Antibody design against an RNA-binding protein: the basic, tyrosine-rich site around Y31 and K34

The chemical problem at this site is a mixture of charge and grease. A short helical stretch of the target, P30 to R35, presents two aromatic residues (Y31 and W32) beside three basic ones (R33, K34 and R35). Around it lie P7, L8 and K9 on one side, R26 and R39 nearby, and the loop residues G49 and Y50. A binder has to cover the tyrosines and the proline with nonpolar surface, and also find an answer to a dense cluster of positive charge. The target is an RNA-binding protein, and the sequence used here may be only one domain of it.

Target: MATLTLPLKSEYFEAIKQGEKREEFRLVTPYWRKRLEGRCYDSIELTCGYPKRDDLSRRLKRPWKGYRITTLTHPHFGDEPVQVYAINVEQ

The binder is an antibody Fv, a heavy chain paired with a light chain. Residues are numbered sequentially along each chain as shown, not by an antibody scheme.

Starting design: VH: EVQLVESGGGLVQPDGSLRLSCAVSGYSSGDDFIMNWIRQTPGKGLEWVASVLDSGFTFYNPSVKGRITISRDGSKNTFYLQMNSLRAEDTAVYYCAKEALIRNALAFDVWGQGTLVTVSS VL: DIQLTQSPSSLSASVGDRVTITCRASKSLSDNLLNGLNWYQQKPGRAPKLLIYAASNLQSGVPSRFSGSGSGTHFTLTISSLQPEDFATYYCQQFLFDPLTFGQGTKVEIK

Structure prediction before any mutation:
Amino acid sequence: MATLTLPLKSEYFEAIKQGEKREEFRLVTPYWRKRLEGRCYDSIELTCGYPKRDDLSRRLKRPWKGYRITTLTHPHFGDEPVQVYAINVEQ
Amino acid sequence: EVQLVESGGGLVQPDGSLRLSCAVSGYSSGDDFIMNWIRQTPGKGLEWVASVLDSGFTFYNPSVKGRITISRDGSKNTFYLQMNSLRAEDTAVYYCAKEALIRNALAFDVWGQGTLVTVSS
Amino acid sequence: DIQLTQSPSSLSASVGDRVTITCRASKSLSDNLLNGLNWYQQKPGRAPKLLIYAASNLQSGVPSRFSGSGSGTHFTLTISSLQPEDFATYYCQQFLFDPLTFGQGTKVEIK
Repeated sequence: MATLTLPLKSEYFEAIKQGEKREEFRLVTPYWRKRLEGRCYDSIELTCGYPKRDDLSRRLKRPWKGYRITTLTHPHFGDEPVQVYAINVEQ
Repeated sequence: EVQLVESGGGLVQPDGSLRLSCAVSGYSSGDDFIMNWIRQTPGKGLEWVASVLDSGFTFYNPSVKGRITISRDGSKNTFYLQMNSLRAEDTAVYYCAKEALIRNALAFDVWGQGTLVTVSS
Repeated sequence: DIQLTQSPSSLSASVGDRVTITCRASKSLSDNLLNGLNWYQQKPGRAPKLLIYAASNLQSGVPSRFSGSGSGTHFTLTISSLQPEDFATYYCQQFLFDPLTFGQGTKVEIK
């Protein structure tokens, strides 16, 4: 089947690696709807930046456990609530 | 192997309606993909028209919003494009195309051969 | 809408020639490891056929003489040694921004 690959900034990658961050967020957009809705992934691979294929120290492979849609407010997106995919990145 | 065959094109009067069909074969149960309609004219080239997801969500090019509806039957063997209030600029060859997720990219990996829609003045 | 402008609009070439086609985007198509640009080949009377996805990845079954490169707003398709079956029209297409858009095409003709 397929693996969803999500490149992350180092701070988010490390937080996920340490178990401090359990979900990764993406805005609900046509692009993300096409990548997430109705898809059958086996696993999710989280990367610290853009590592070479054999650099396993900057890759985390985890089971695909799906996502939920939720609403949150974040200063980066302005003052209004936005819909996001909350992608499960737990071990 | 997935194959797509369009039908339902033809000559139609301005402000008329037409329903295009896309027959899907070689589809494996459990496969998911996004079906699209893309049209082509000598003047405008290739233009994406509409998408429908396995979930039933639809997306439309703003240029056709309100006049065109994409849909599918429950078996996923046939996809439709309902076109209303047709105008001269809707004259084109209409393709159905499968949109695949290939190593995180989205691309139209399978196309039908197209069906011609001509809107006469 | 994202405008994709191909150069040249047409060209004439001989079998064996190296051909390069460019696609410029009105907005960056680079987003986290992903270059959101594909290339298609279309022969007269036929549907387009996928050649390259995500700027540089060769689609299964496509000859290795085809290659793609680029990032940001500037992308290229190269045919290293043109073959008789390569005389066609080539289109770039972006998939990051809605609506999805195509370049105007580049026609490659026999000299």

In the starting design, the light chain covered the nonpolar part of the site: L34, F95 and L96 on Y31, L33 on P7 and Y50, and D98 against P30. The heavy chain faced the basic part, with I34, F59 and L106 against K34, a salt bridge from E99 to K34, and L101 and N104 at R35. Both the structures and the changes in binding described here are a model's predictions; none of it was observed in an experiment. Each design below was compared with the best design so far.

The first design carried the heavy-chain substitution D32F, in CDR-H1. D32 sat at the edge of the interface and made only slight contact with R39 of the target. D32F seems to enhance affinity, according to the prediction, and it was carried forward. The new F32 lay against R39. A plausible reason is that the large aromatic ring offers more surface to the long arginine side chain than the small aspartate did.

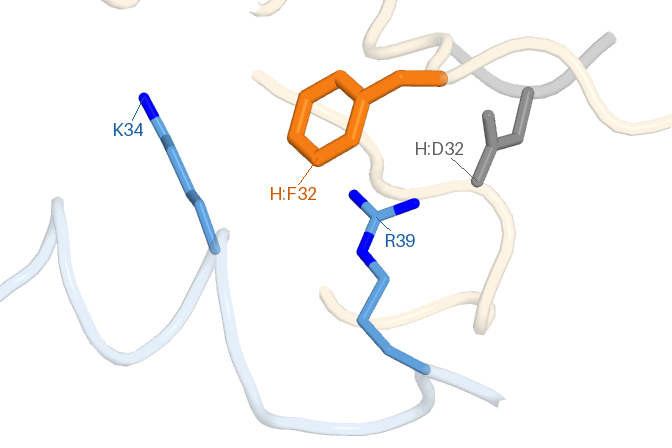
Heavy D32F in close-up with target residues K34 and R39, the old binder laid onto the new pose; the old side chain is gray, the new one orange and the target's residues blue. Dashes in these pictures mark polar contacts in a single prediction; the text counts only contacts that most of the models share.

The second design changed the middle of CDR-H3 with heavy N104P. In the best design so far, N104 touched P7, hydrogen-bonded to Y31 through its backbone and hydrogen-bonded to R35 through its side chain. With N104P in place, binding to the target is predicted to be far weaker than for the best design so far, so N104 was kept. The model did not settle on a reliable placement for this variant, so its contacts cannot be read. Proline has no polar side-chain group and stiffens the backbone, which probably cost the loop its hydrogen bonds here.

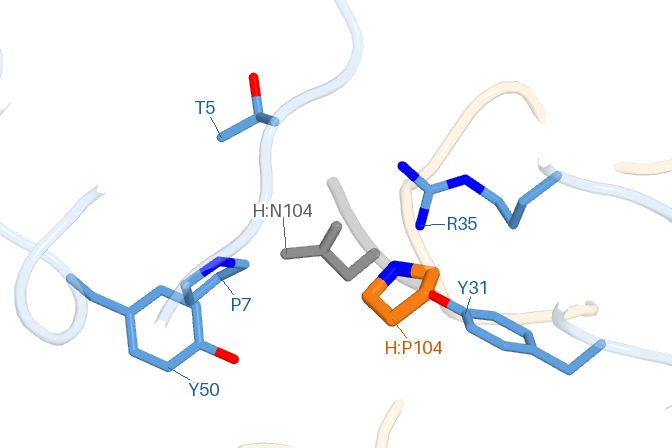
Heavy N104P in close-up with target residues T5, P7, Y31, R35 and Y50, the variant laid onto the earlier design's pose.

The third design tested heavy L53Y in CDR-H2, where L53 rested on K34. With L53Y, the predicted affinity of the binder for the target falls, and the substitution was dropped. Y53 still covered K34, and its side chain hydrogen-bonded to the backbone of R33 and K34. Light D98 also gained a salt bridge with R33. Elsewhere, however, heavy N104 gave up its contacts with P7 and R35 for a hydrogen bond to Y50. The larger, more polar side chain may have been accommodated only by disturbing CDR-H3, so the local gains did not pay.

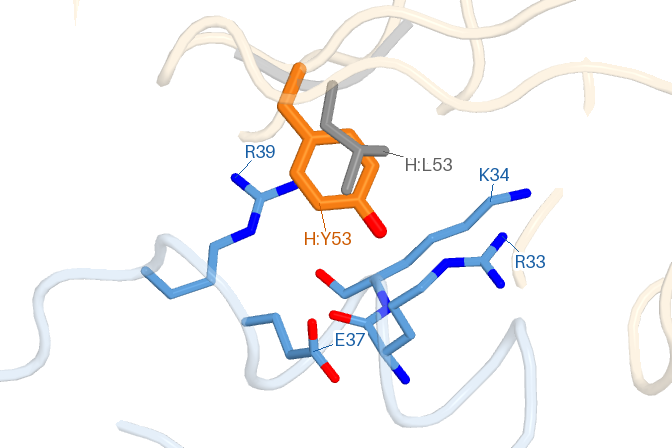
Heavy L53Y in close-up with target residues R33, K34, E37 and R39.

The fourth design moved to the light chain with N32Y in CDR-L1. N32 had only marginal contact with R26 and H76. Next to the best design so far, the N32Y variant is predicted to bind the target about equally well, and it was not carried forward. Y32 lay against K9, but the neighbouring light L33 lost its contacts with P7 and L8. The aromatic contact gained and the leucine contacts lost may roughly cancel.

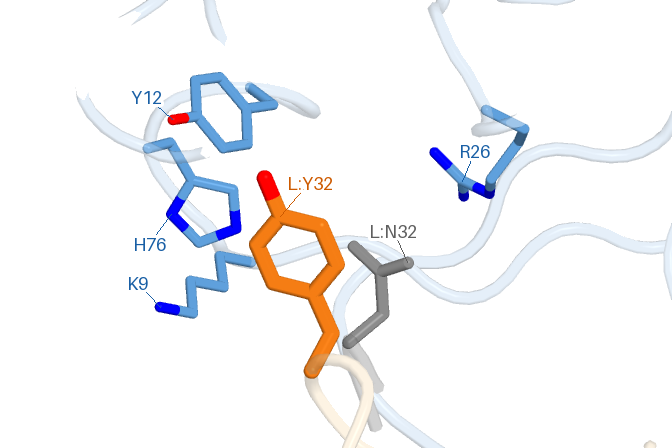
Light N32Y in close-up with target residues K9, Y12, R26 and H76.

The fifth design carried light D98P in CDR-L3, where D98 sat against P30. What happens to predicted binding with D98P is that it goes down, and D98 stayed. P98 still touched P30, while heavy F57 lost its contact with E37. The substitution removes a negative charge from a binder facing a strongly basic surface, which is a likely part of the cost, although the listed contacts do not prove it.

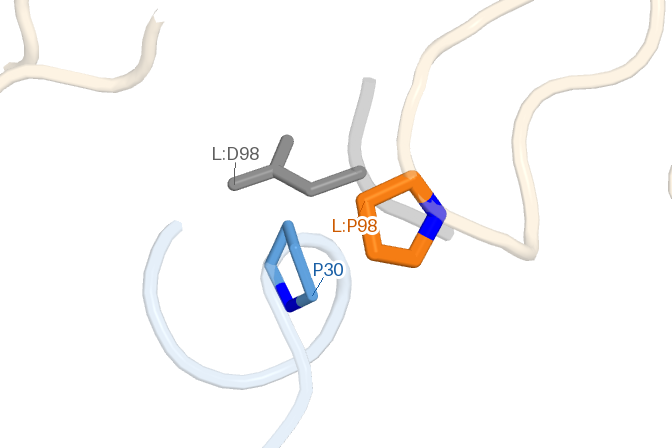
Light D98P in close-up with target residue P30.

The sixth design replaced an acid in CDR-H3 with heavy E99W. E99 formed a salt bridge with K34. As a variant of the best design so far, E99W is predicted to be a weaker binder of the target, and E99 was retained. W99 lay against K34, and light D98 picked up a salt bridge with the same lysine, but heavy I34 and L106 both lost their contact with it. The bulky tryptophan probably crowded out those neighbours while also giving up the charge pairing.

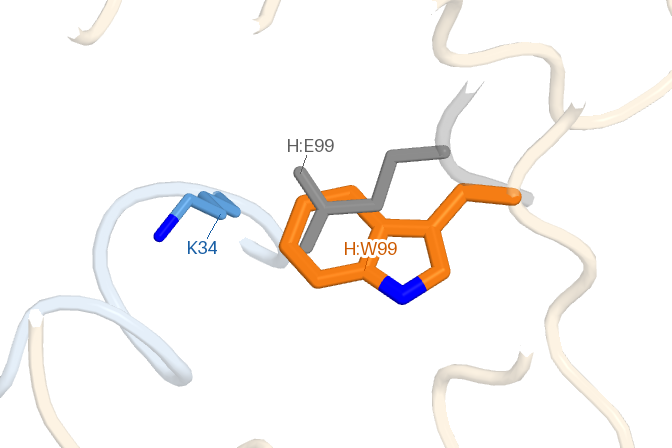
Heavy E99W in close-up with target residue K34.

The seventh design combined two substitutions, heavy F57Y in CDR-H2 and light D98G in CDR-L3. F57 touched R33 and E37, and D98 touched P30. Together, F57Y and D98G seem to diminish affinity in the model's estimate, and neither was kept. The whole binding pose shifted: Y57 now lay against Y41, and G98 had only faint contact with G38, R39 and C40. With two changes and a different pose, the loss cannot be assigned to either one. Glycine does, however, remove the acid at position 98, as proline did.

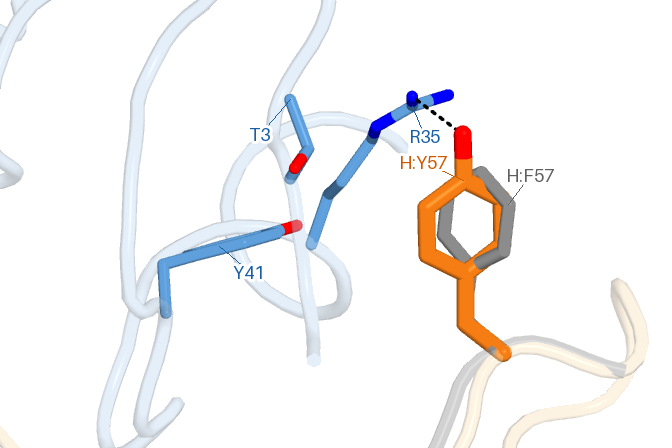
Heavy F57Y in close-up with target residues T3, R35 and Y41, the old binder laid onto the new pose.

The eighth design tested light L96I in CDR-L3, where L96 rested on Y31. With L96I in place, binding to the target is predicted to be about the same as for the best design so far, and L96 was kept. I96 had weaker contact, spread thinly over T29, P30 and Y31. Leucine and isoleucine are equal in size and both nonpolar, which may be why the exchange mattered so little.

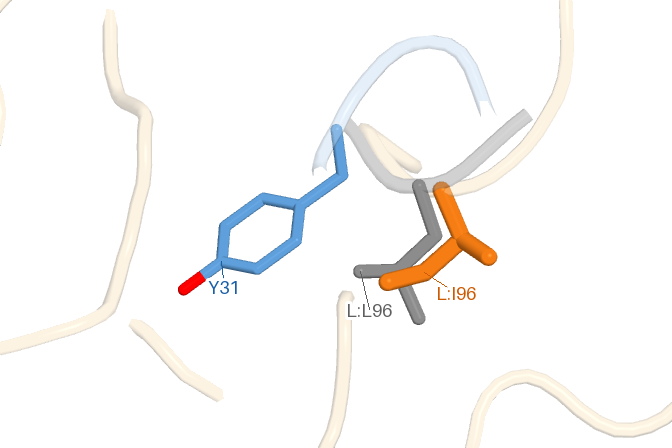
Light L96I in close-up with target residue Y31.

The ninth design enlarged a CDR-H1 residue with heavy I34W. I34 lay against K34 of the target. With I34W, the predicted affinity of the binder for the target falls, and the substitution was set aside. W34 kept K34 and added R39, yet heavy F57 lost its contact with E37. More contact at the substituted position evidently did not help in the model; a tryptophan may simply be too large for this place.

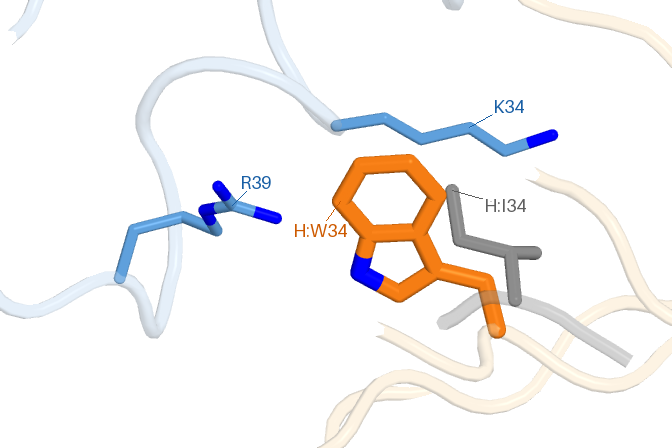
Heavy I34W in close-up with target residues K34 and R39.

The tenth design returned to CDR-H2 with heavy F57L. F57 touched R33 and E37. Next to the best design so far, the F57L variant is predicted to bind the target better, and it became the new reference. L57 kept its contact with R33 and gave up E37. The contacts alone do not explain a gain, since one was lost and none appeared. A smaller nonpolar side chain may fit more easily against R33, but that is only an inference.

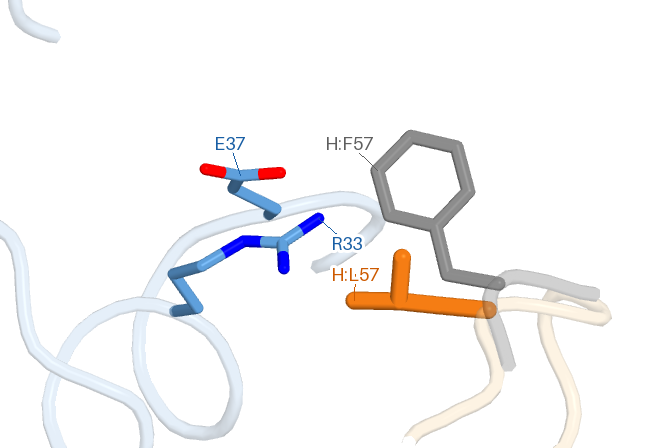
Heavy F57L in close-up with target residues R33 and E37.

The eleventh design put a proline into CDR-L1 with light L33P. L33 was a central contact, touching P7, L8, K9 and Y50 and hydrogen-bonding to Y50 through its backbone. What happens to predicted binding with L33P is that it goes down, and L33 was kept. P33 touched only Y50, the backbone hydrogen bond was gone, and light N32 lost its contact with R26. Proline is smaller and more rigid than leucine, so it probably could not reproduce this broad nonpolar cover.

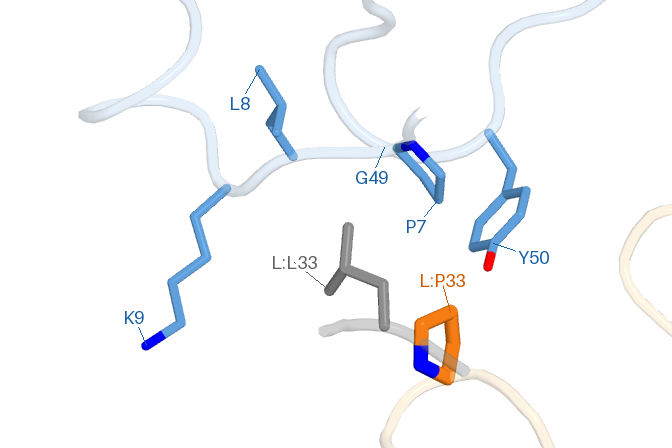
Light L33P in close-up with target residues P7, L8, K9, G49 and Y50.

The twelfth design paired heavy N104D in CDR-H3 with light N32Y in CDR-L1. N104 touched P7, hydrogen-bonded to Y31 through its backbone and to R35 through its side chain, while N32 lay against R26. As a variant of the best design so far, the pair is predicted to be a far stronger binder of the target, and both substitutions were carried forward. D104 kept the backbone hydrogen bond to Y31 and now both hydrogen-bonded to Y50 and lay against it, with heavy R103 joining it there. Y32 touched L8, K9 and R26, and its side chain hydrogen-bonded to the backbone of K9. Because N32Y alone had made little difference in an earlier background, N104D probably supplied most of the gain; an acid of nearly the same size as asparagine suits a basic surface. N104D was not tested alone, though, so a joint effect remains possible.

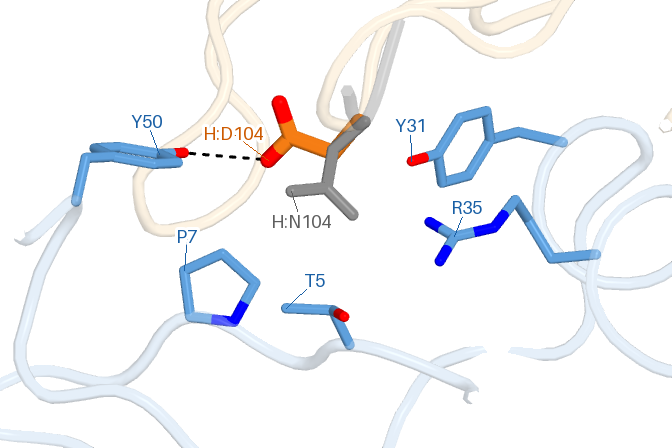
Heavy N104D in close-up with target residues T5, P7, Y31, R35 and Y50.

The thirteenth design carried light L34W in CDR-L1, where L34 rested on Y31. L34W seems to diminish affinity greatly in the prediction, and L34 stayed. W34 lost Y31 and had only passing contact with W32. Light Y32 gained H76, but the backbone hydrogen bond from light L33 to Y50 disappeared. The much larger side chain probably did not fit the space that leucine had filled.

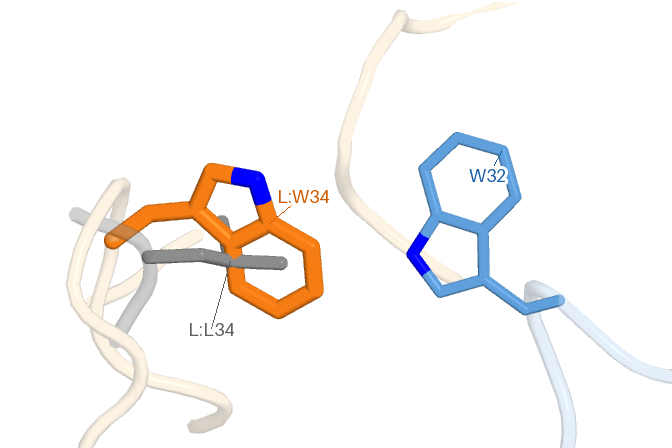
Light L34W in close-up with target residue W32, the old binder laid onto the new pose.

The fourteenth design tested heavy L101F in CDR-H3, where L101 lay against R35. With L101F in place, binding to the target is predicted to be weaker than for the best design so far, and L101 was retained. F101 covered both Y31 and R35, but heavy E99 lost its salt bridge with K34 while light D98 formed one with the same residue. The larger ring may have disturbed the E99 pairing, and the substitute from D98 did not make up for it.

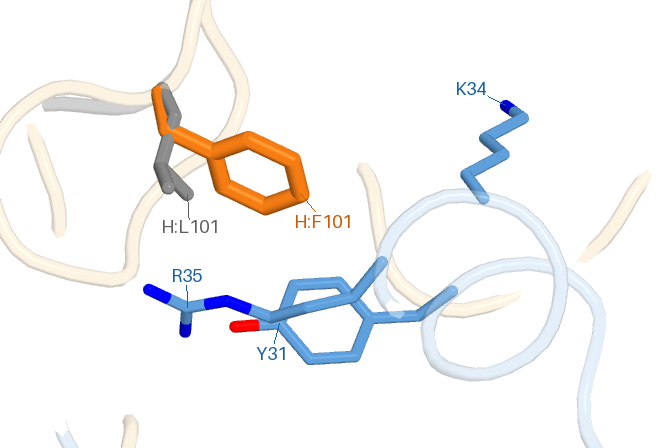
Heavy L101F in close-up with target residues Y31, K34 and R35.

The fifteenth design tried a different aromatic in CDR-L1, light L34Y. As before, L34 rested on Y31. With L34Y, the predicted affinity of the binder for the target falls sharply, and the substitution was not kept. Y34 still touched Y31, and the only recorded loss was the contact between light L33 and K9. That is too little to explain so large a drop. The added size and polarity of tyrosine may be poorly tolerated here.

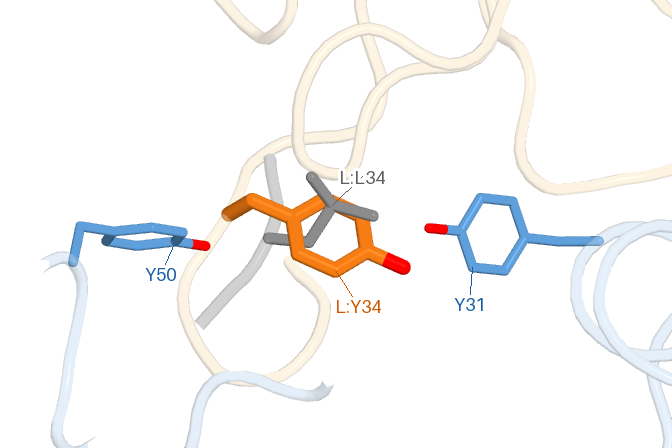
Light L34Y in close-up with target residues Y31 and Y50.

The sixteenth design revisited CDR-L1 with light Y32I. Y32 touched L8, K9 and R26, and its side chain hydrogen-bonded to the backbone of K9. Next to the best design so far, the Y32I variant is predicted to bind the target about equally well, and Y32 was kept. I32 lay against K9, R26 and H76. Light D31 gained a hydrogen bond to W32, and light L33 gained contact with G49. These new contacts may offset the lost hydrogen bond, which suggests that the position is tolerant.

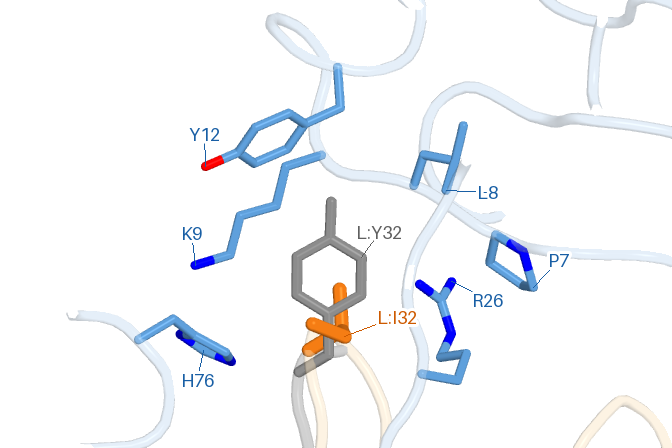
Light Y32I in close-up with target residues P7, L8, K9, Y12, R26 and H76.

The seventeenth design changed two neighbours in CDR-L1 together, light L33W and light L34M. L33 covered P7, L8, K9 and Y50 and hydrogen-bonded to Y50 through its backbone; L34 rested on Y31. What happens to predicted binding with this pair is that it goes down by a large margin, and both leucines stayed. W33 touched only Y50, M34 still covered Y31, and heavy R103 and D104 both lost their contact with Y50. The bulk of W33 may have pushed CDR-H3 away from Y50, but the two substitutions were not separated.

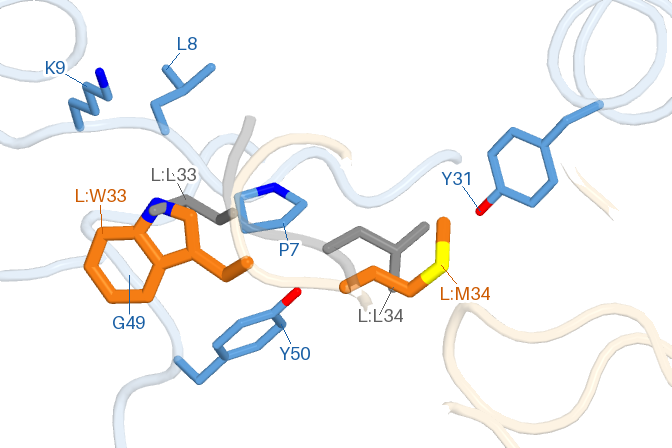
Light L33W and light L34M in close-up with target residues P7, L8, K9, Y31, G49 and Y50.

The eighteenth design combined heavy F32L in CDR-H1 with heavy F59V in CDR-H2. F32 lay against R39 and F59 against R33. As a variant of the best design so far, the pair is predicted to be an about equally effective binder of the target, and neither was carried forward. L32 still covered R39, V59 had no lasting contact with the target, and light D31 gained a hydrogen bond to W32. Leucine is also nonpolar and may serve well enough at position 32, though the pairing means that one change could be masking the other.

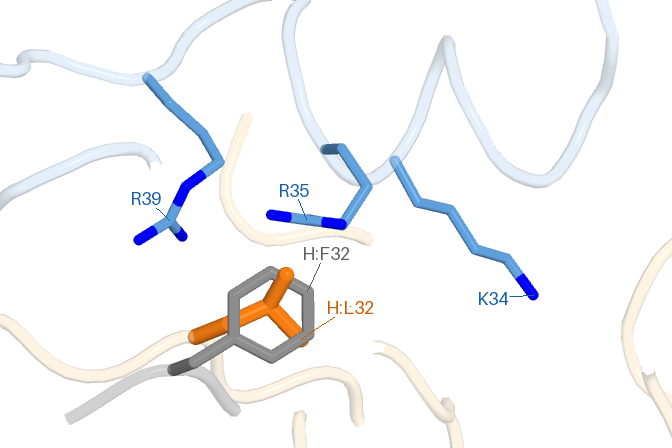
Heavy F32L in close-up with target residues K34, R35 and R39.

The best design overall was therefore the twelfth. It differs from the starting design by heavy D32F, F57L and N104D and light N32Y, and it is predicted to bind far more strongly than the start.

Final design: VH: EVQLVESGGGLVQPDGSLRLSCAVSGYSSGDFFIMNWIRQTPGKGLEWVASVLDSGLTFYNPSVKGRITISRDGSKNTFYLQMNSLRAEDTAVYYCAKEALIRDALAFDVWGQGTLVTVSS VL: DIQLTQSPSSLSASVGDRVTITCRASKSLSDYLLNGLNWYQQKPGRAPKLLIYAASNLQSGVPSRFSGSGSGTHFTLTISSLQPEDFATYYCQQFLFDPLTFGQGTKVEIK

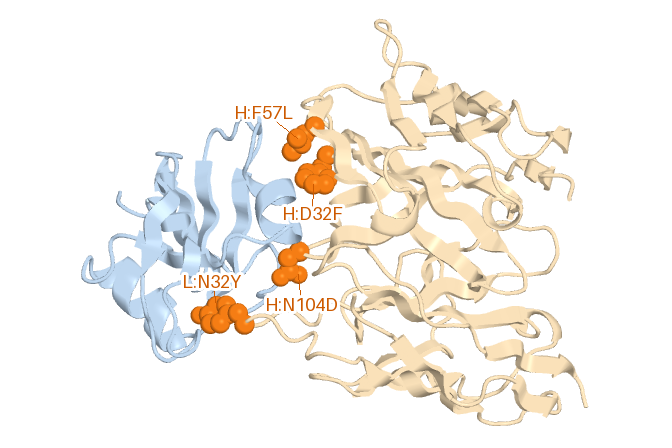
The whole final complex, with the target in pale blue, the binder in pale orange and the side chains that differ from the start as orange spheres.

Taken together, the predictions favor a binder that covers the tyrosines with compact nonpolar side chains and meets the basic residues with well-placed acids. In the light chain, L33 and L34 look like the least forgiving positions. Leucine at 33 covers P7, L8, K9 and Y50, and proline there was unfavorable; tryptophan also fared badly, though only alongside L34M. Leucine at 34 covers Y31, and both large aromatics tried there were strongly disfavored. Position 96 needs a nonpolar side chain, with leucine and isoleucine about equal. Position 32 accepts asparagine, tyrosine or isoleucine.

In the heavy chain, E99 should keep its acid for K34, and an acid at 104, near Y31 and Y50, is the most promising change seen, although it was tested only together with light N32Y. Proline at 104 is best avoided. I34, L53 and L101 favor staying as they are, since larger aromatics there were all predicted to be worse even when they touched more of the target. At 57 a leucine against R33 is favored over phenylalanine, and at 32 a nonpolar side chain against R39 is favored over aspartate. Light D98 is also worth keeping: both replacements came with weaker predicted binding, one of them in a double change. Extra salt bridges from D98 did not rescue designs that disturbed their neighbours, so a new contact is best judged by what it displaces.